A phenylalanine stands near the middle of this site, on a helix of a DUF1499 domain-containing protein from a Nitrospirales bacterium. Greasy alanines and a valine lie on the same helix, with a lysine and a glutamine close by. Around the edge are a tryptophan, a proline and an arginine. The binder is a nanobody, a small single-domain antibody that grips mainly through three loops, CDR1 to CDR3. Both structures and binding outcomes here were computed from predicted interfaces, and nothing has been measured.

Target sequence: MKAKTSFHDALPPCPDRPNCVSSQATDSSHFIEPIQFPGSPADAWAVLKFALQSLPRTRVIEESGWYLRAEVKSRVFGFIDDVEFLLDVQKGVIHVRSASRIGYGDLGVNRNRIEHVRKMFR

Starting nanobody: QVQLQESGGGLVQAGGSLRLSCAASGSTSGIILRGWYRQAPGKQRELVAAILSSGHTIYANSVKGRFTISRDNAANTVYLQMNSLKPEDTAVYYCNVAVLISEPDLKNYWGQGTQVTVSS

Residues are counted straight along each chain, not by an antibody numbering scheme. The central phenylalanine is the target's Phe50. In the starting model, the binder's Leu33, Tyr37, Leu47 and Ala50 all touched it. CDR2 reached Val47 through Leu52 and Ile58, while CDR3 covered Trp66 with Glu103 and Pro104, and Trp45 with Leu106. Each mutant below was built on the best design so far.

The first mutant carried L33V, in CDR1. L33V seemed to diminish predicted affinity, and by a large margin. Leu33 had rested against the target's Ala46 and Phe50; with valine there, the prediction no longer settled on a dependable arrangement. One plausible reason is shape, since valine is shorter than leucine and branches right beside the backbone. The starting design stayed the best so far.

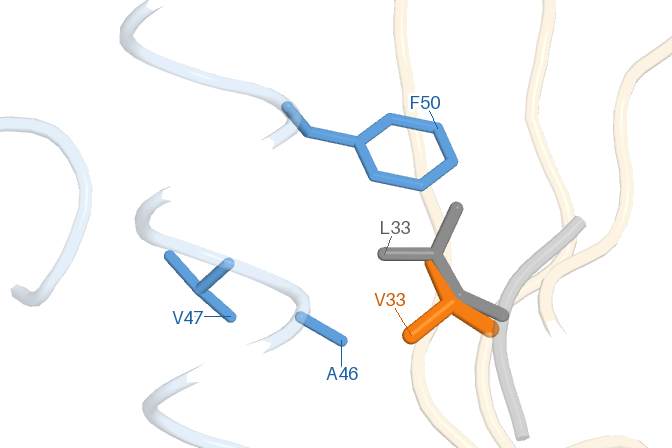
L33V in close-up, with the old side chain in gray, the new one in orange and the target's Ala46, Val47 and Phe50 in blue. The close-ups each come from a single predicted structure, whose polar contacts are dashed; the description keeps to bonds found in a majority of the models.

The next mutant carried G35A, also in CDR1. With G35A in place, the best design so far was predicted to remain much the better binder. Gly35 made only slight contact with the target's Phe50, yet the mutant gave no reliable complex. Alanine adds just one methyl group, so there may be little spare room here. Glycine was kept.

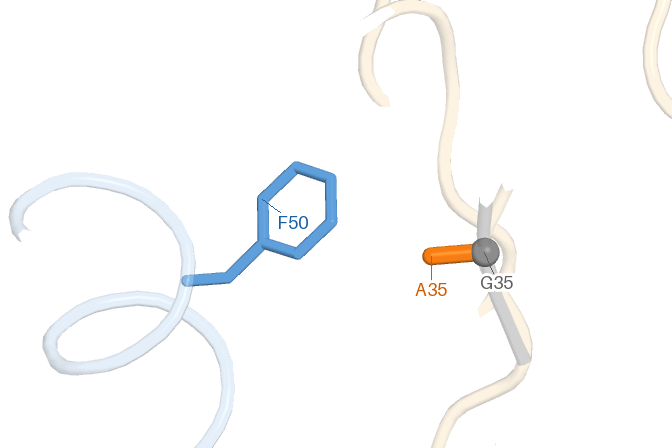
G35A in close-up, beside the target's Phe50.

Next came H56R, in CDR2. H56R was predicted to render the binder more potent at binding the target. His56 had lain against the target's Arg122. Arg56 instead lay along Pro38 and Phe121, and its side chain hydrogen-bonded to the backbone of Met120 and Phe121. Leu52 lost its contact with Asp43 in exchange. Arginine's longer, polar-tipped side chain probably helped it reach those backbone groups. H56R was carried forward.

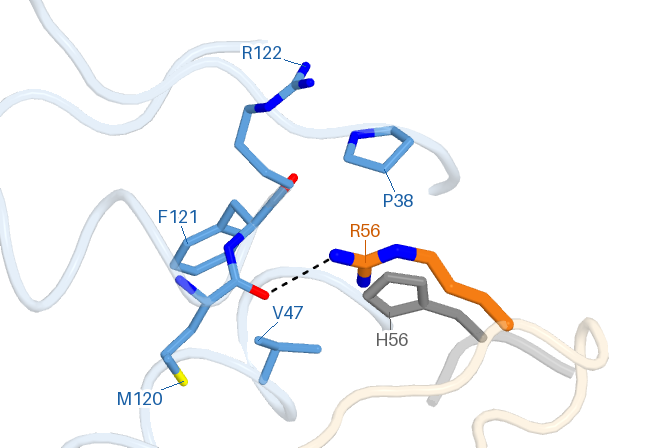
H56R in close-up, with the target's Pro38, Val47, Met120, Phe121 and Arg122.

The next mutant paired R34M in CDR1 with I101L in CDR3. Against the best design so far, the pair likely won on predicted binding. Neither residue had a steady contact with the target before or after, so the contacts don't explain the gain. Nor can it be divided between the two mutations. Both were carried forward.

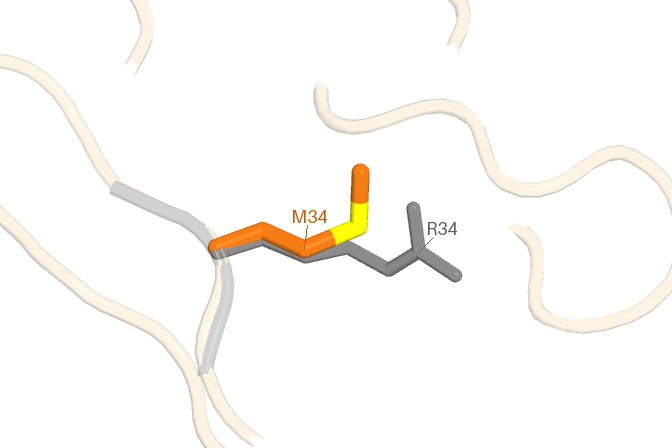
R34M in close-up, with no target residue near enough to be drawn.

R56F then put an aromatic ring at the CDR2 position that now held arginine. Once R56F was considered, predicted binding was expected to decrease relative to the best design so far. Arg56 had been resting on the target's Pro38; Phe56 moved to Phe121 and Arg122. Elsewhere, Leu33 lost Val47, while Arg45 and Asn108 lost hydrogen bonds to Gln53's backbone and to Gln53 itself. Phenylalanine has no polar tip for hydrogen bonding, which may be part of the cost. Arg56 stayed.

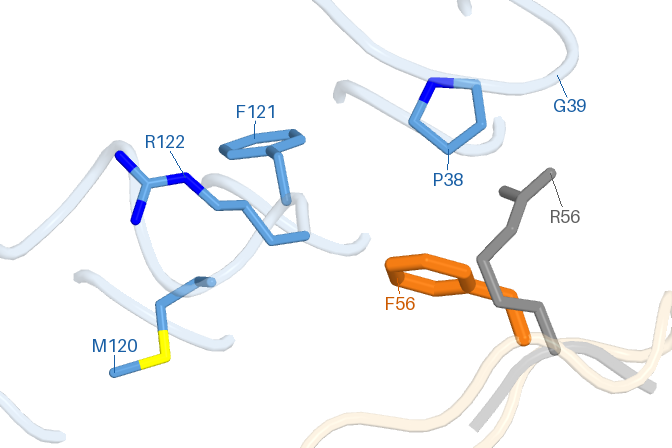
R56F in close-up, with the target's Pro38, Gly39, Met120, Phe121 and Arg122.

P104I changed a CDR3 residue lying over the target's Gly65 and Trp66. P104I seemed to diminish predicted affinity, again by a large margin. No dependable arrangement came out of the prediction, so isoleucine's own contacts can't be described. Isoleucine is greasy too, which suggests that proline's compact, rigid ring matters here. Pro104 was kept.

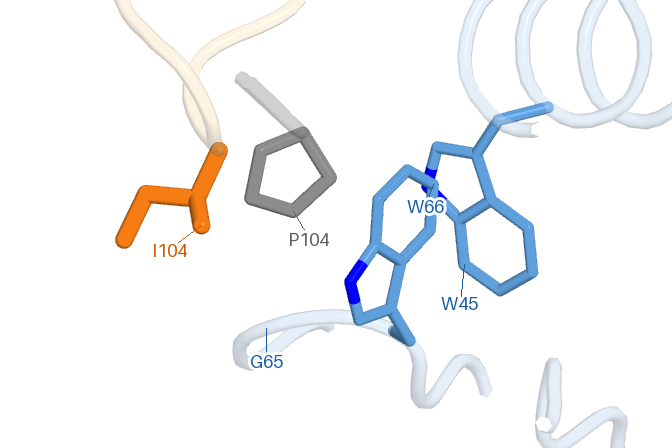
P104I laid onto the earlier design's pose, with the target's Trp45, Gly65 and Trp66.

The next mutant combined L52S in CDR2 with L106P in CDR3. With both in place, the best design so far was predicted to remain the better binder by far. Leu52 had touched the target's Asp43 and Val47, and Leu106 had covered Trp45 and Ala46. The double mutant produced no trustworthy complex. Two leucines' worth of greasy surface went at once, a likely cost, but the pair doesn't show which loss mattered more. Neither mutation was kept.

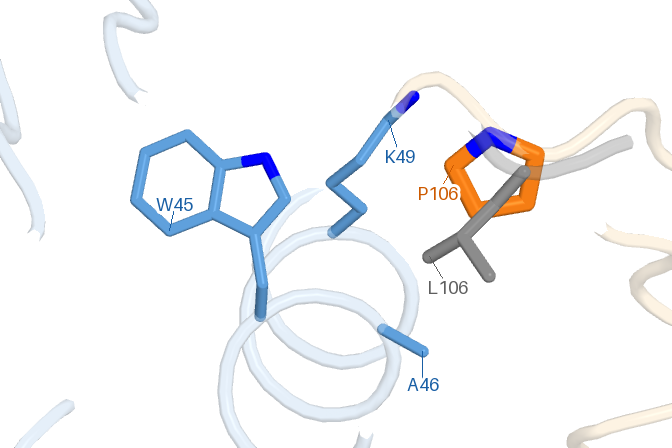
L106P in close-up, with the target's Trp45, Ala46 and Lys49.

A50L enlarged a small CDR2 side chain that sat against the target's Phe50. A50L was predicted to render the binder less potent at binding the target. The nanobody took up a different pose, in which Leu50 met Ala46 rather than Phe50. Leucine is considerably bulkier than alanine, so it may not have fitted the original arrangement. Ala50 remained.

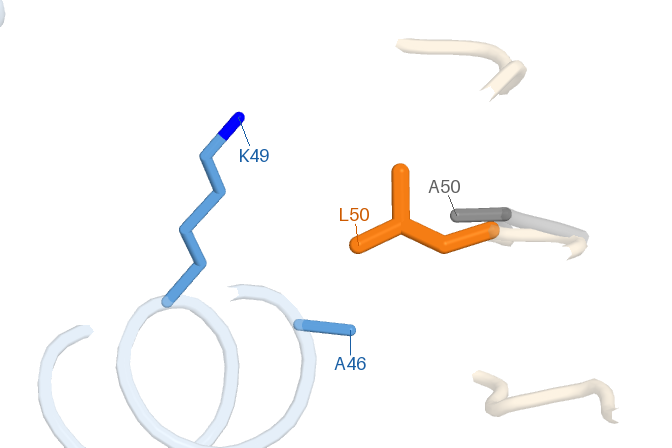
A50L in its new pose with the old binder laid on top, beside the target's Ala46 and Lys49.

The next mutant joined I58D in CDR2 to N96P in CDR3. Against the best design so far, it likely lost on predicted binding, and heavily. Ile58 had been in contact with the target's Val47, while Asn96 only grazed Phe50 and Gln53. With both changed, the prediction held no dependable pose. A charged aspartate is a poor match for greasy Val47, but N96P came along with it, so the blame can't be assigned. Both mutations were dropped.

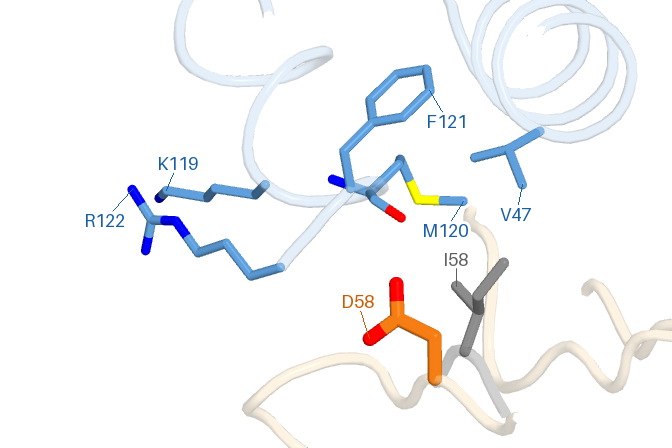
I58D in close-up, with the target's Val47, Lys119, Met120, Phe121 and Arg122.

P104L returned to the CDR3 proline above the target's Gly65 and Trp66. Once P104L was considered, predicted binding was expected to decrease sharply relative to the best design so far. As with isoleucine, the complex could not be placed reliably. Leucine is greasy but flexible, which again points to the proline ring rather than greasiness alone. Pro104 stayed once more.

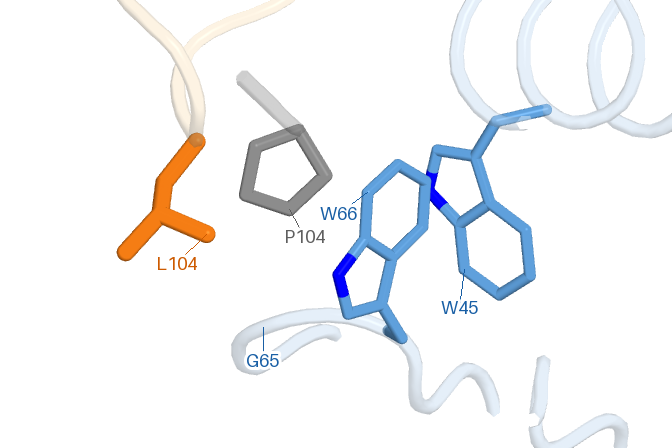
P104L laid onto the earlier design's pose, with the target's Trp45, Gly65 and Trp66.

A98F placed a large aromatic side chain in CDR3, where alanine had made no steady contact with the target. A98F seemed to enhance predicted affinity, and by a large margin. Phe98 lay against the target's Lys49, Phe50 and Gln53, while Ile32 gave up Ala46. The broad, greasy ring probably covered surface that alanine was too small to reach. A98F was carried forward.

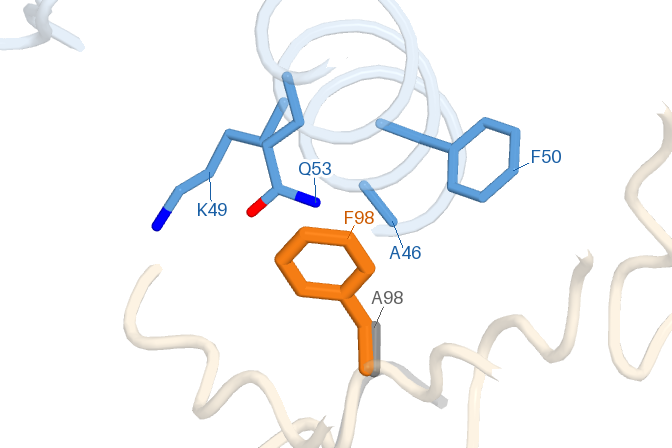
A98F in close-up, with the target's Ala46, Lys49, Phe50 and Gln53.

F98R exchanged that new ring for a long, positively charged side chain. With F98R in place, the best design so far was predicted to remain the better binder by a wide margin. The pose shifted, and Arg98 left Lys49, Phe50 and Gln53 to touch Met120 and hydrogen-bond to the backbone of Lys119. Leu33 lost Val47, and Tyr37 lost both Ser54 and its hydrogen bond to Phe50's backbone. Repulsion between Arg98 and the target's Lys49 may have contributed. Phe98 was kept.

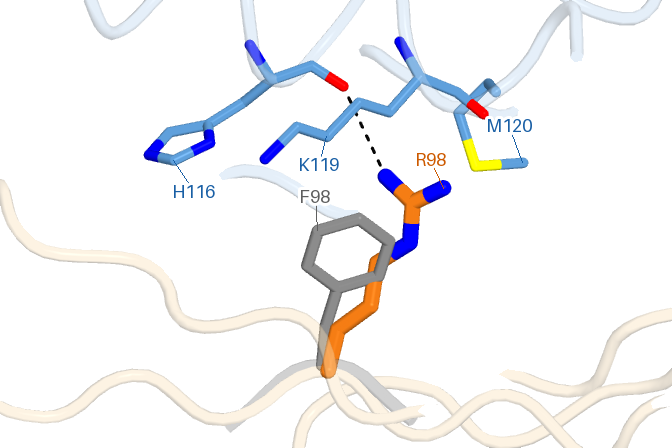
F98R in its new pose with the old binder laid on top, beside the target's His116, Lys119 and Met120.

The next mutant paired F98A with N108D, both in CDR3. The two together were predicted to render the binder far less potent at binding the target. Ala98 had no steady contact, and Asp108 only brushed Gln53, where Asn108 had formed a hydrogen bond. Ile32 regained Ala46, but Leu33 lost Val47, and Tyr37 lost Ser54 and its hydrogen bond to Gln53. F98A simply undid A98F, whose large predicted gain had come alone, so losing the ring probably accounts for much of the drop. What N108D added is unclear. Neither was kept.

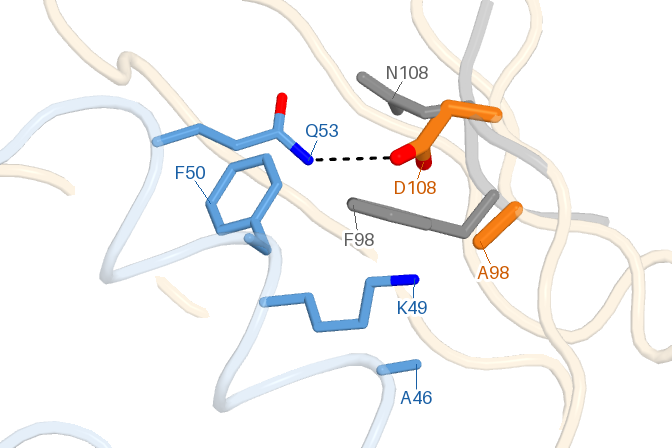
F98A and N108D in close-up, with the target's Ala46, Lys49, Phe50 and Gln53.

The next mutant combined I32M and G35R, both in CDR1. Against the best design so far, it likely lost on predicted binding, by a large margin. Ile32 had been touching the target's Ala42 and Asp43, and Gly35 had skimmed Phe50. No reliable complex emerged. Arginine is far larger than the alanine already predicted to do badly at position 35, so crowding is a fair suspicion, though I32M can't be cleared. Ile32 and Gly35 both stayed.

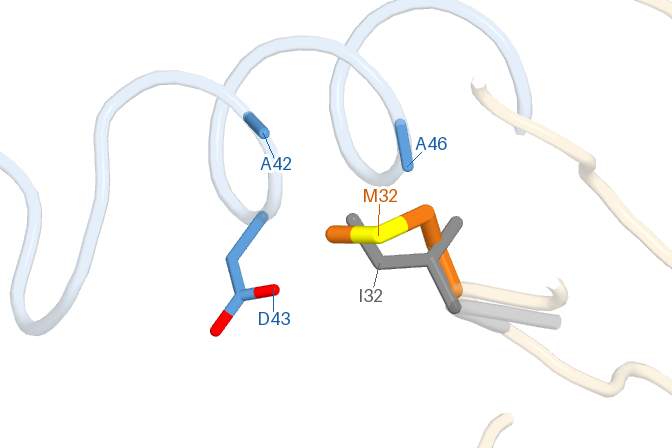
I32M laid onto the earlier design's pose, with the target's Ala42, Asp43 and Ala46.

N96L, in CDR3, swapped a polar side chain for a greasy one. Once N96L was considered, predicted binding was expected to fall far below that of the best design so far. Leu96 rested more firmly on the target's Phe50, Leu47 gained Ser54 and Phe98 gained Ala46. But Leu33 lost Val47, and Tyr37 and Asn108 both lost hydrogen bonds to Gln53. More greasy contact perhaps could not repay the lost polar ones. Asn96 was kept.

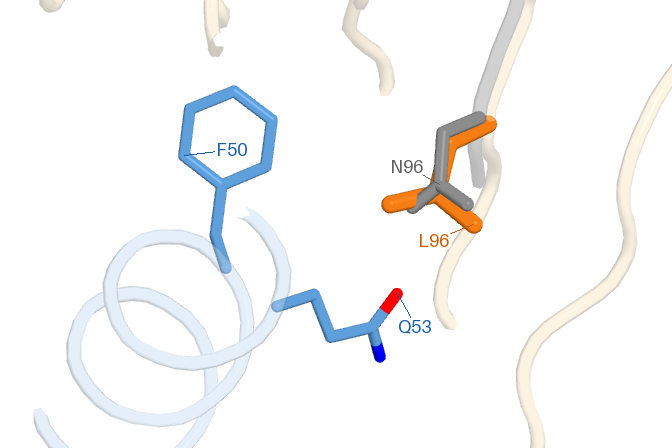
N96L in close-up, with the target's Phe50 and Gln53.

L33I returned to the CDR1 leucine. L33I seemed to diminish predicted affinity, though less drastically than valine had. Ile33 kept all of leucine's contacts, with Ala46, Val47 and Phe50. Ile32 even gained Ala46, while Asn96 gained Phe50 and a hydrogen bond to Gln53. The contacts therefore don't explain the drop. Isoleucine does share valine's branch beside the backbone, which may suit this spot poorly. Leu33 stayed.

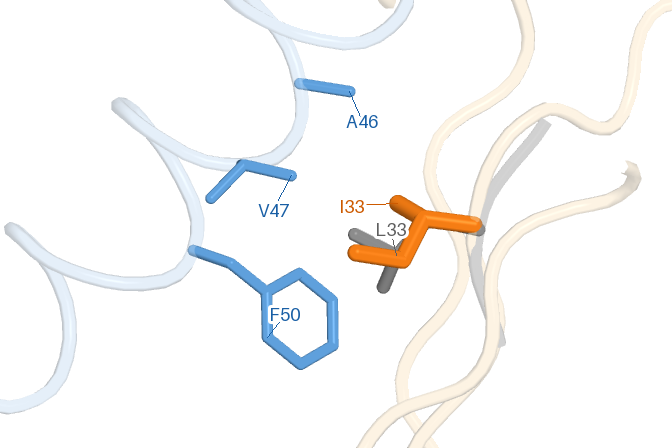
L33I in close-up, with the target's Ala46, Val47 and Phe50.

The best design overall was therefore the one carrying R34M, H56R, A98F and I101L, predicted to bind far better than the starting nanobody.

Final nanobody: QVQLQESGGGLVQAGGSLRLSCAASGSTSGIILMGWYRQAPGKQRELVAAILSSGRTIYANSVKGRFTISRDNAANTVYLQMNSLKPEDTAVYYCNVFVLLSEPDLKNYWGQGTQVTVSS

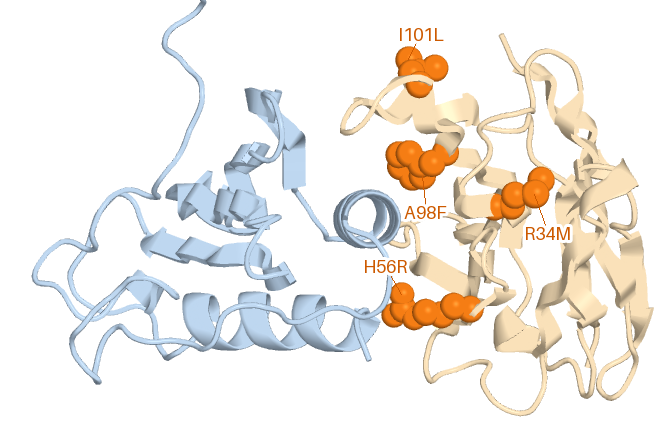
The whole final complex, with the target in pale blue, the binder in pale orange and the side chains that differ from the start as orange spheres.

What this target wants, as far as the predictions go, is a closely fitted greasy core with polar contacts around it. At the helix, they favor leucine at position 33 over valine or isoleucine, and small residues at 35 and 50: glycine and alanine. They strongly favor phenylalanine at 98, over Lys49, Phe50 and Gln53; alanine left that surface uncovered, and arginine brought a second positive charge towards Lys49.

Around Gln53, the predictions favor keeping Asn96 rather than leucine. Tyr37 and Asn108 both hydrogen-bond to Gln53 in the final model, and are worth preserving, although Tyr37 was never varied and N108D was tried only alongside F98A. At the edge, position 56 favors arginine over histidine or phenylalanine. It touches Pro38 and hydrogen-bonds to Met120's backbone, despite sitting near the like-charged Arg122. Over Trp66, proline at 104 was favored over both isoleucine and leucine, so a greasy side chain alone is not enough.

Other lessons are softer. Ile32, Leu52, Ile58 and Leu106 all touch the target in the final model, but their replacements were tested only in pairs, so keeping them greasy is a cautious choice. R34M and I101L helped together for reasons the contacts don't show. The things to avoid are extra bulk at 35 and 50, positive charge at 98, and judging a mutation by its contact count: N96L and L33I both gained contacts and were still predicted to bind less well.